# Editing a nanobody against a RuvA-type domain

A helical methionine, with its flexible, nonpolar side chain, sits amid the leucines of this binding site. The target is the DNA helicase Holliday junction RuvA type domain-containing protein from a Gammaproteobacteria bacterium, possibly just one domain of it.

Target sequence: MISRLQGKLLSRDAACVEVETSGGVVYEVEVPITVLQGLPSPGGSVELRTLQVVTESSIALYGFSSAHERLLFQRLLTATGVGAKLALAMMSTYSVERLARP

Starting nanobody: QVQLQESGGGLVQAGGSLRLSCAASGNISNFILMGWYRQAPGKEREFVAGIISVGSTAYADSVKGRFTISRDNAKNTVYLQMNSLKPEDTAVYYCAVTLPPGSSGYYGEQYWGQGTQVTVSS

Here is the predicted structure of the unmutated complex.
Amino acid sequence: MISRLQGKLLSRDAACVEVETSGGVVYEVEVPITVLQGLPSPGGSVELRTLQVVTESSIALYGFSSAHERLLFQRLLTATGVGAKLALAMMSTYSVERLARP
Amino acid sequence: QVQLQESGGGLVQAGGSLRLSCAASGNISNFILMGWYRQAPGKEREFVAGIISVGSTAYADSVKGRFTISRDNAKNTVYLQMNSLKPEDTAVYYCAVTLPPGSSGYYGEQYWGQGTQVTVSS
Repeated sequence: MISRLQGKLLSRDAACVEVETSGGVVYEVEVPITVLQGLPSPGGSVELRTLQVVTESSIALYGFSSAHERLLFQRLLTATGVGAKLALAMMSTYSVERLARP
Repeated sequence: QVQLQESGGGLVQAGGSLRLSCAASGNISNFILMGWYRQAPGKEREFVAGIISVGSTAYADSVKGRFTISRDNAKNTVYLQMNSLKPEDTAVYYCAVTLPPGSSGYYGEQYWGQGTQVTVSS
């Protein structure tokens, strides 16, 4: 249903971000670390390709920098025993140096 | 068609090590995930370790720091180095590869090996 968000980045907390759309709705979006590292500082503009995952008890929104990354995440979820947290971890390729900011 | 063959299982004392190998035949160049699963008697098959095409890995919490997955791209082979083995690691270990779906829809195509027994004695 929700396939793309474009708006302002309000906050970044670990792998969870908030995106405010022009209509004033703020979405909480979970992202791979590699996507997080490419995002601007809060206040900057952001566009994410999203996948909405709905269960009986929850709704979560996952965000990616491209449609190809979203498709990879979606396909990883089809593998036995691979949930969203494992799938996001598998998609994360990152450098420890990018986390060492004063 | 993709076929998987595990090897390297066996009997080992607690604290010991084993290295499992999984050789894939057929075209897996577009794989989504190659990984290892295990099933102990009376339990459901559980994820152990996996590697995706760009090389990122993930592990079940119960094996982190003890098991290492690696891949030889040239040989279409994935390995599981199992160190500091415990009796609770006793299981049949299965290799699996997940490919993108063919013409049939939502789910990736998943292929499994026949399994290799790992027994850890106390």

Structures and outcomes alike come from computer prediction, and nothing here is measured in an assay. Numbering is sequential along each chain and follows no antibody scheme.

Initially, the binder's CDR1 places I32 against target R75 and L76, while binder L33, F47, S56 and A58 surround target M90. Binder Y37 and Q110 hydrogen-bond to target T80. Each mutant is compared with the parent sequence, the best nanobody so far.

## Mutant 1

The edit is Y to N at position 107, where the CDR3 tyrosine has no stable contact. The mutant scores level with the parent sequence, which stays. N107 grazes target T78 and the binder's G108 backbone hydrogen-bonds to that threonine, without evident benefit.

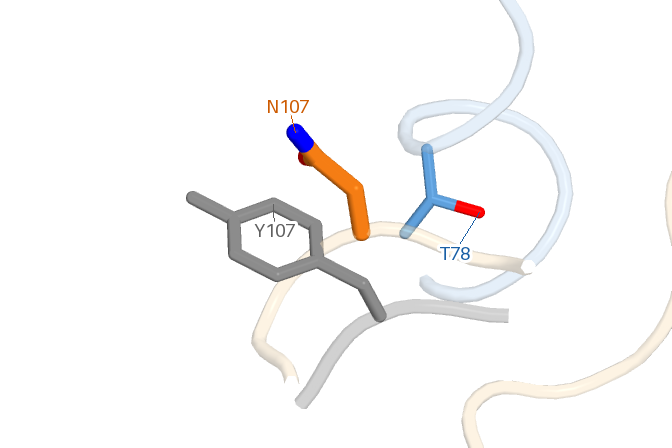
Y to N at position 107 near target T78, with the old side chain gray, the new one orange and the target blue. Throughout, dashed lines are the polar contacts of just the one model drawn; some don't hold up in repeat predictions, and the text doesn't count them.

## Mutant 2

G to T at position 108 replaces a CDR3 glycine that just brushes target T78. The modelled interaction gets stronger, and the edit is kept. T108 hydrogen-bonds to target T78 and rests against it and R75. Threonine probably suits this spot by offering both a hydroxyl and a methyl group.

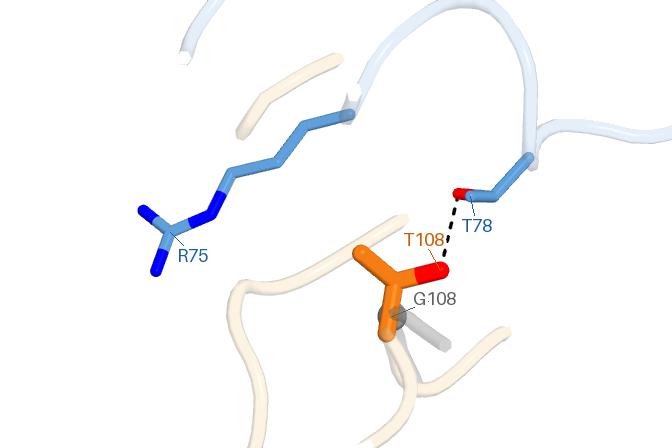
G to T at position 108 beside target R75 and T78, with the old binder overlaid on the new pose.

## Mutant 3

Three edits come together: I to R at position 32, S to I at position 53 and T to V at position 98. I32 lies against target R75 and L76, S53 has no lasting contact, and T98 grazes target A79.

The mutant scores far below the parent sequence and is dropped. It has no reliable predicted placement. Repulsion between R32 and target R75 is plausible, though no edit is isolated.

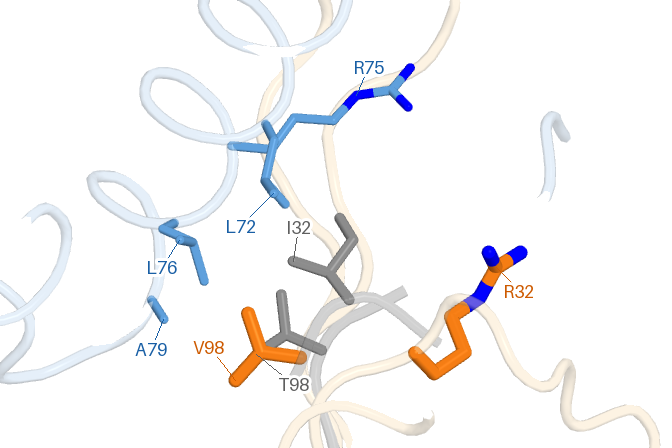
I to R at position 32 and T to V at position 98, overlaid on the earlier pose near target R75, L76 and A79.

## Mutant 4

S to T at position 56 accompanies P to E at position 100. In CDR2, S56 hydrogen-bonds to the target backbone at M90 and Y94; in CDR3, P100 brushes target R75.

The modelled interaction gets weaker, so neither edit stays. E100 forms a salt bridge with target R75, but T56 lacks serine's hydrogen bonds and binder F47 leaves target V82. These losses may outweigh the charge pairing.

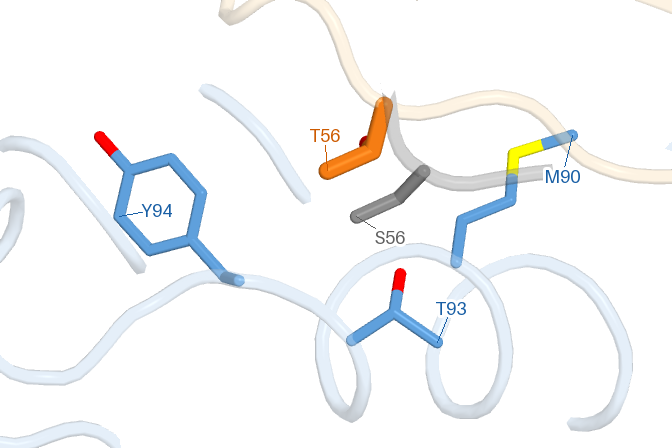
S to T at position 56 beside target M90, T93 and Y94.

## Mutant 5

This mutant combines L to W at position 33, T to I at position 98 and P to V at position 100. L33 rests on target M90, while T98 and P100 lightly touch target A79 and R75, respectively.

Scoring far below the parent sequence, it is discarded. The predicted complex is uncertain; tryptophan may crowd target M90, but the other edits could also contribute.

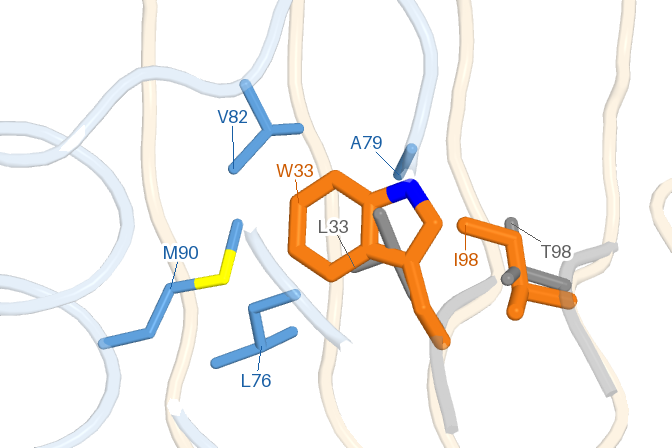
L to W at position 33 and T to I at position 98, overlaid on the earlier pose near target A79 and M90.

## Mutant 6

The edits are I to V at position 32, S to R at position 56 and T to S at position 108. I32 meets target R75 and L76, S56 bonds to the target backbone, and T108 engages target R75 and T78.

The result scores below the parent sequence and is set aside. V32 keeps both contacts, and R56 shifts to target M91 and T93. S108 retains the hydrogen bond without the packing, and binder F47 loses target V82, so looser packing may be responsible.

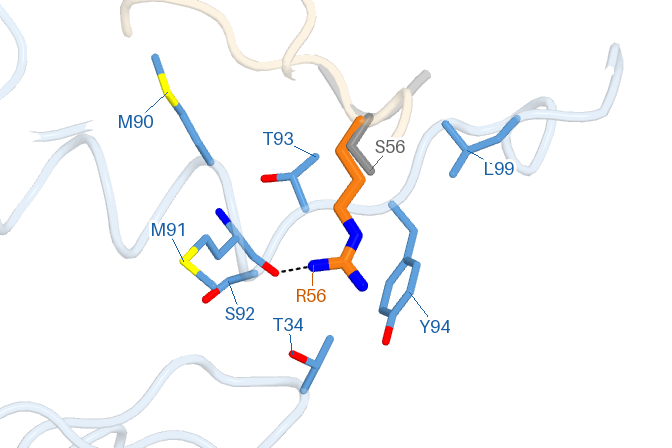
S to R at position 56 near target M90, M91 and T93, with the old binder overlaid on the new pose.

## Mutant 7

V to I at position 54 joins A to G at position 58 and Y to P at position 106. In CDR2, V54 contacts target Y94 and A58 contacts target L86 and M90; Y106 in CDR3 has no steady partner.

The modelled interaction gets stronger, and all three carry forward. I54 now reaches target L72, and binder P100 settles against target R75. However, G58 only skims target M90, while binder F47 and T108 lose some packing. The contacts do not clearly explain the gain.

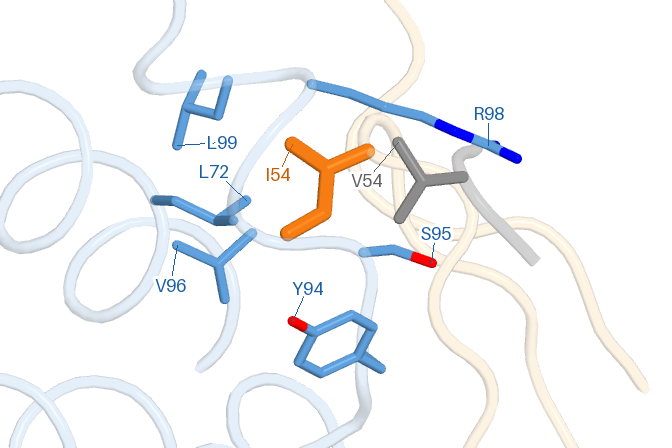
V to I at position 54 with target L72 and Y94.

## Mutant 8

G to V at position 50 replaces a CDR2 glycine in slight contact with target M90. The mutant scores below the parent sequence, so glycine stays. V50 presses on target M90, but binder L33 shifts from there to target A79, and binder I32 and F47 lose target L76 and V82, respectively. The added bulk seems to displace its neighbours.

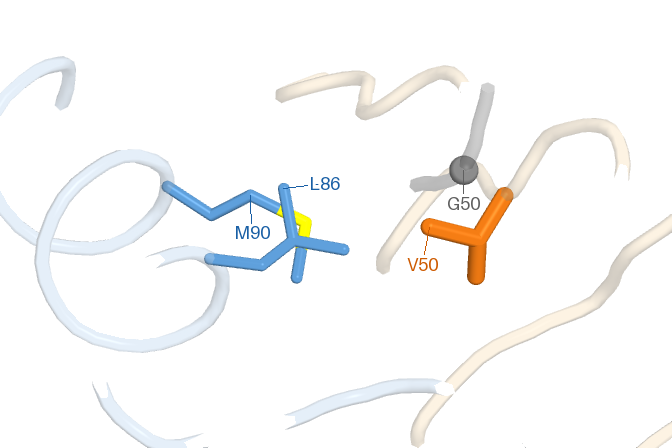
G to V at position 50 beside target L86 and M90.

## Mutant 9

S to G at position 56 is paired with Y to D at position 107. S56 now lies against target T93, while Y107 has no stable contact.

The pair scores above the parent sequence and is adopted. G56 grazes target M90, T93 and Y94, D107 finds no partner, and binder T108 replaces P100 against target R75. Glycine's flexibility or aspartate's charge might help, but their effects cannot be separated.

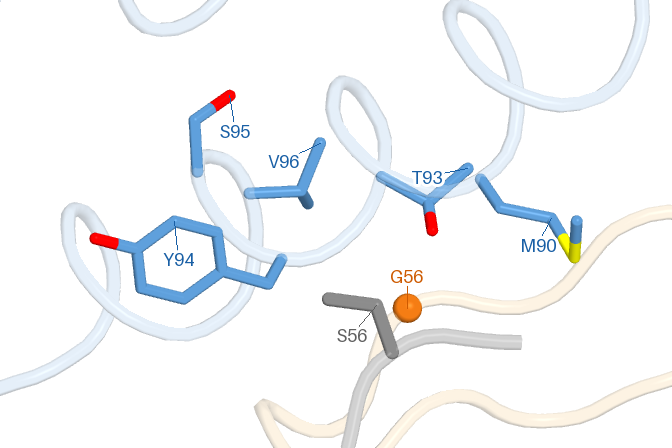
S to G at position 56 near target M90, T93 and Y94.

## Mutant 10

I to T at position 54 changes the residue resting on target L72. The modelled interaction is essentially unchanged, and isoleucine remains. T54 only skims target L72 and S95, suggesting that close nonpolar packing here is dispensable.

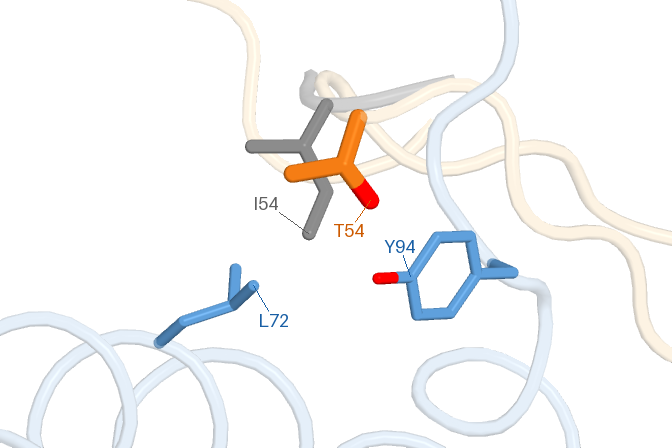
I to T at position 54 with target L72 and Y94.

## Mutant 11

Here the edits are I to R at position 52, G to K at position 58 and Q to E at position 110. CDR2's I52 nestles among target L76, M90 and M91, G58 brushes target L86 and M90, and Q110 hydrogen-bonds to target T80.

The modelled interaction gets much weaker, and none is kept. No dependable pose emerges. Placing charges against nonpolar surface is a likely cost, since they must shed water.

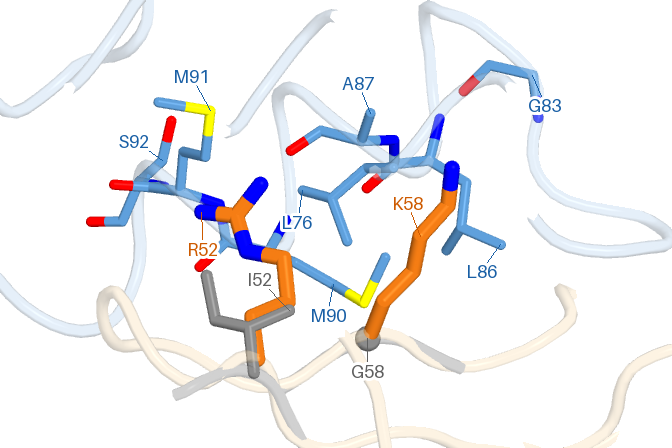
I to R at position 52 and G to K at position 58, overlaid on the earlier pose near target L76, L86, M90 and M91.

## Mutant 12

I to G at position 52 comes with G to R at position 55. I52 contacts target L76, M90 and M91, whereas G55 scarcely reaches target Y94.

This mutant scores far below the parent sequence and is dropped. Its placement is unresolved. Removing isoleucine probably leaves a hydrophobic gap, although R55 may also matter.

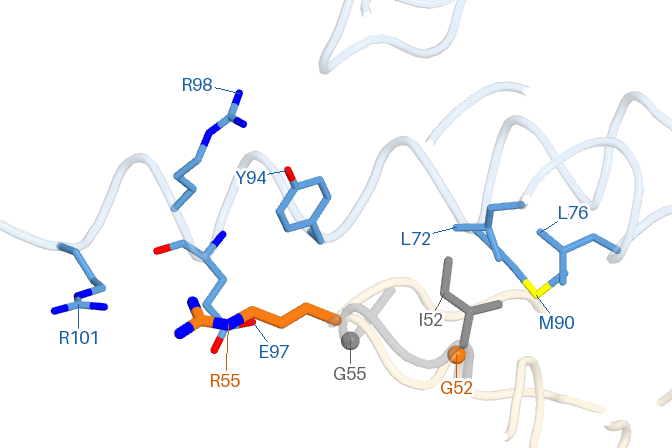
I to G at position 52 and G to R at position 55, overlaid on the earlier pose near target L76, M90 and Y94.

## Mutant 13

L to N at position 33 and P to K at position 101 replace a leucine lying on target M90 and a CDR3 proline grazing target R75.

The modelled interaction gets far weaker, so the parent sequence stands. Without a trustworthy pose, the cause is conjecture: polar asparagine may suit methionine poorly, or lysine may repel arginine.

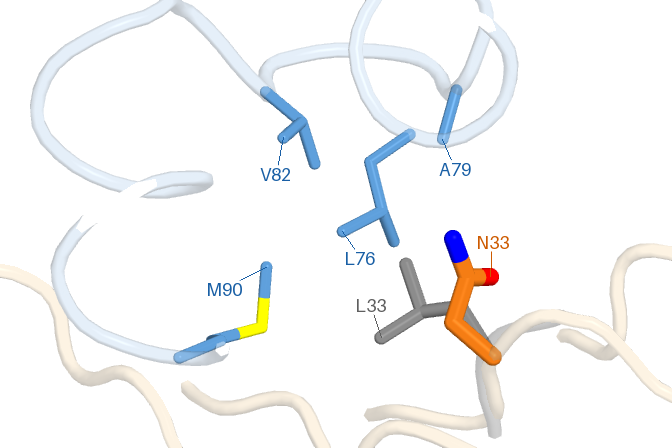
L to N at position 33, overlaid on the earlier pose near target L76, A79, V82 and M90.

## Mutant 14

P to L at position 101 alone replaces the proline grazing target R75. The mutant scores above the parent sequence and succeeds it. L101 has no steady contact itself, but the backbones of binder G102 and G105 now hydrogen-bond to target R75. Binder P106 meets target Q74, while T108 loses packing against target T78. Removing proline's constraint probably lets CDR3 reshape.

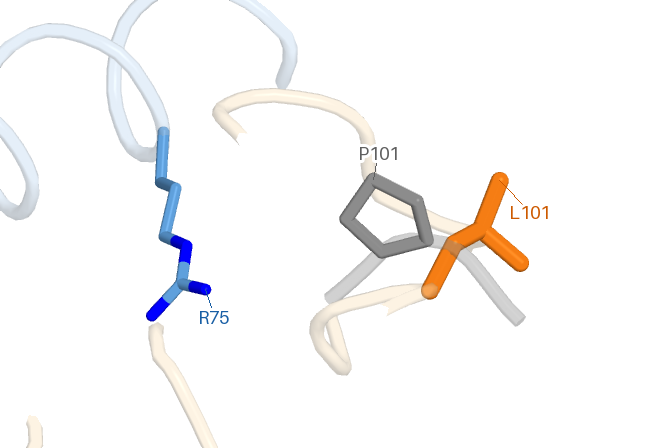
P to L at position 101 near target R75.

## Mutant 15

P to K at position 100 alters a proline now resting against target R75. The modelled interaction holds about steady, and proline is retained. K100 also lies along that arginine, and binder I32 gains target L72. Packing may offset the closeness of like charges.

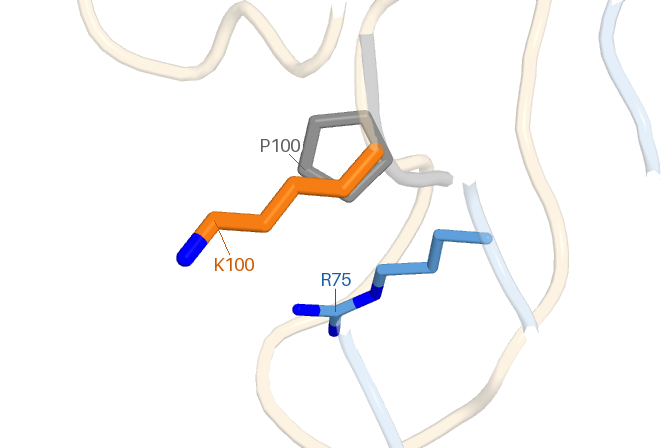
P to K at position 100 beside target R75.

## Mutant 16

I to W at position 52 enlarges the side chain among target L76, M90 and M91. The mutant scores far below the parent sequence and is discarded. W52 keeps those partners and adds target L72, which binder I54 loses. Although contacts also grow elsewhere, the large ring may distort the fit.

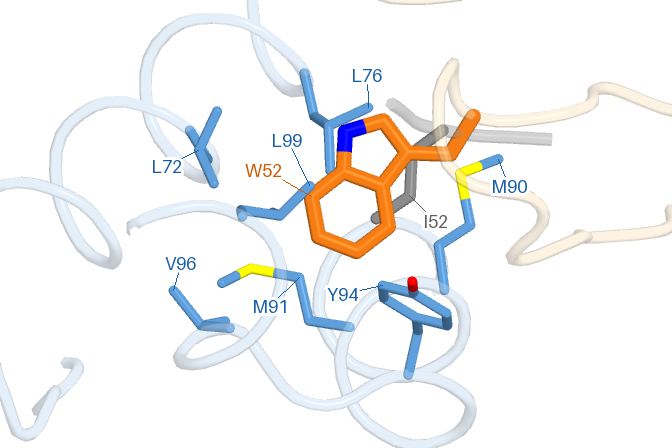
I to W at position 52 among target L72, L76, M90 and M91.

## Mutant 17

T to M at position 57 replaces a CDR2 threonine lightly touching target A89, M90 and T93. It scores about even with the parent sequence, which stays. M57 hydrogen-bonds to target T93 through its backbone, so the side chain may matter little.

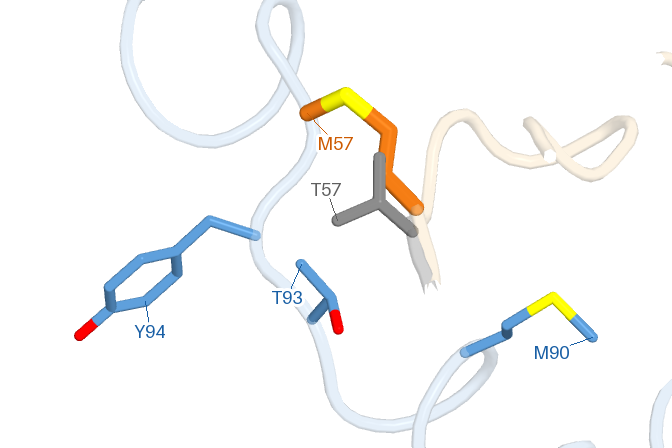
T to M at position 57 near target M90, T93 and Y94.

## The final design

Mutant 14 is the overall best, scoring far above the start with a confidently predicted interface. Its edits give it I54, G56, G58, L101, P106, D107 and T108.

Final sequence: QVQLQESGGGLVQAGGSLRLSCAASGNISNFILMGWYRQAPGKEREFVAGIISIGGTGYADSVKGRFTISRDNAKNTVYLQMNSLKPEDTAVYYCAVTLPLGSSGPDTEQYWGQGTQVTVSS

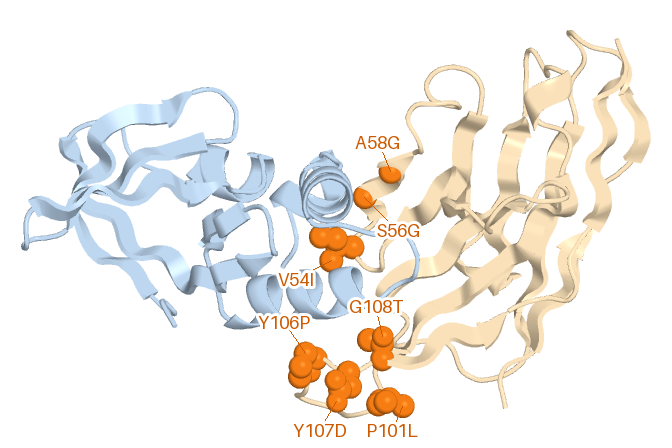
The final complex, with the target pale blue, the binder pale orange and side chains that differ from the start as orange spheres.

## What this target wants

The predictions favor medium-sized aliphatic side chains at binder positions 32, 33 and 52, covering target L76, M90 and M91; the evidence is most direct for I52. In the binder framework, aromatic F47 covers target V82 and L86, while Y37 and W112 join CDR3's Q110 around target T80.

They also favor threonine at position 108, bonding to target T78, and a CDR3 backbone able to hydrogen-bond to target R75. Glycine suits position 50 and, judging from combined edits, positions 56 and 58. Positions 54, 57 and 107 appear more tolerant.

The edits to avoid are extra bulk at positions 50 and 52 and, less certainly, those that put charged or polar side chains against the target's hydrophobic patch or leave it uncovered.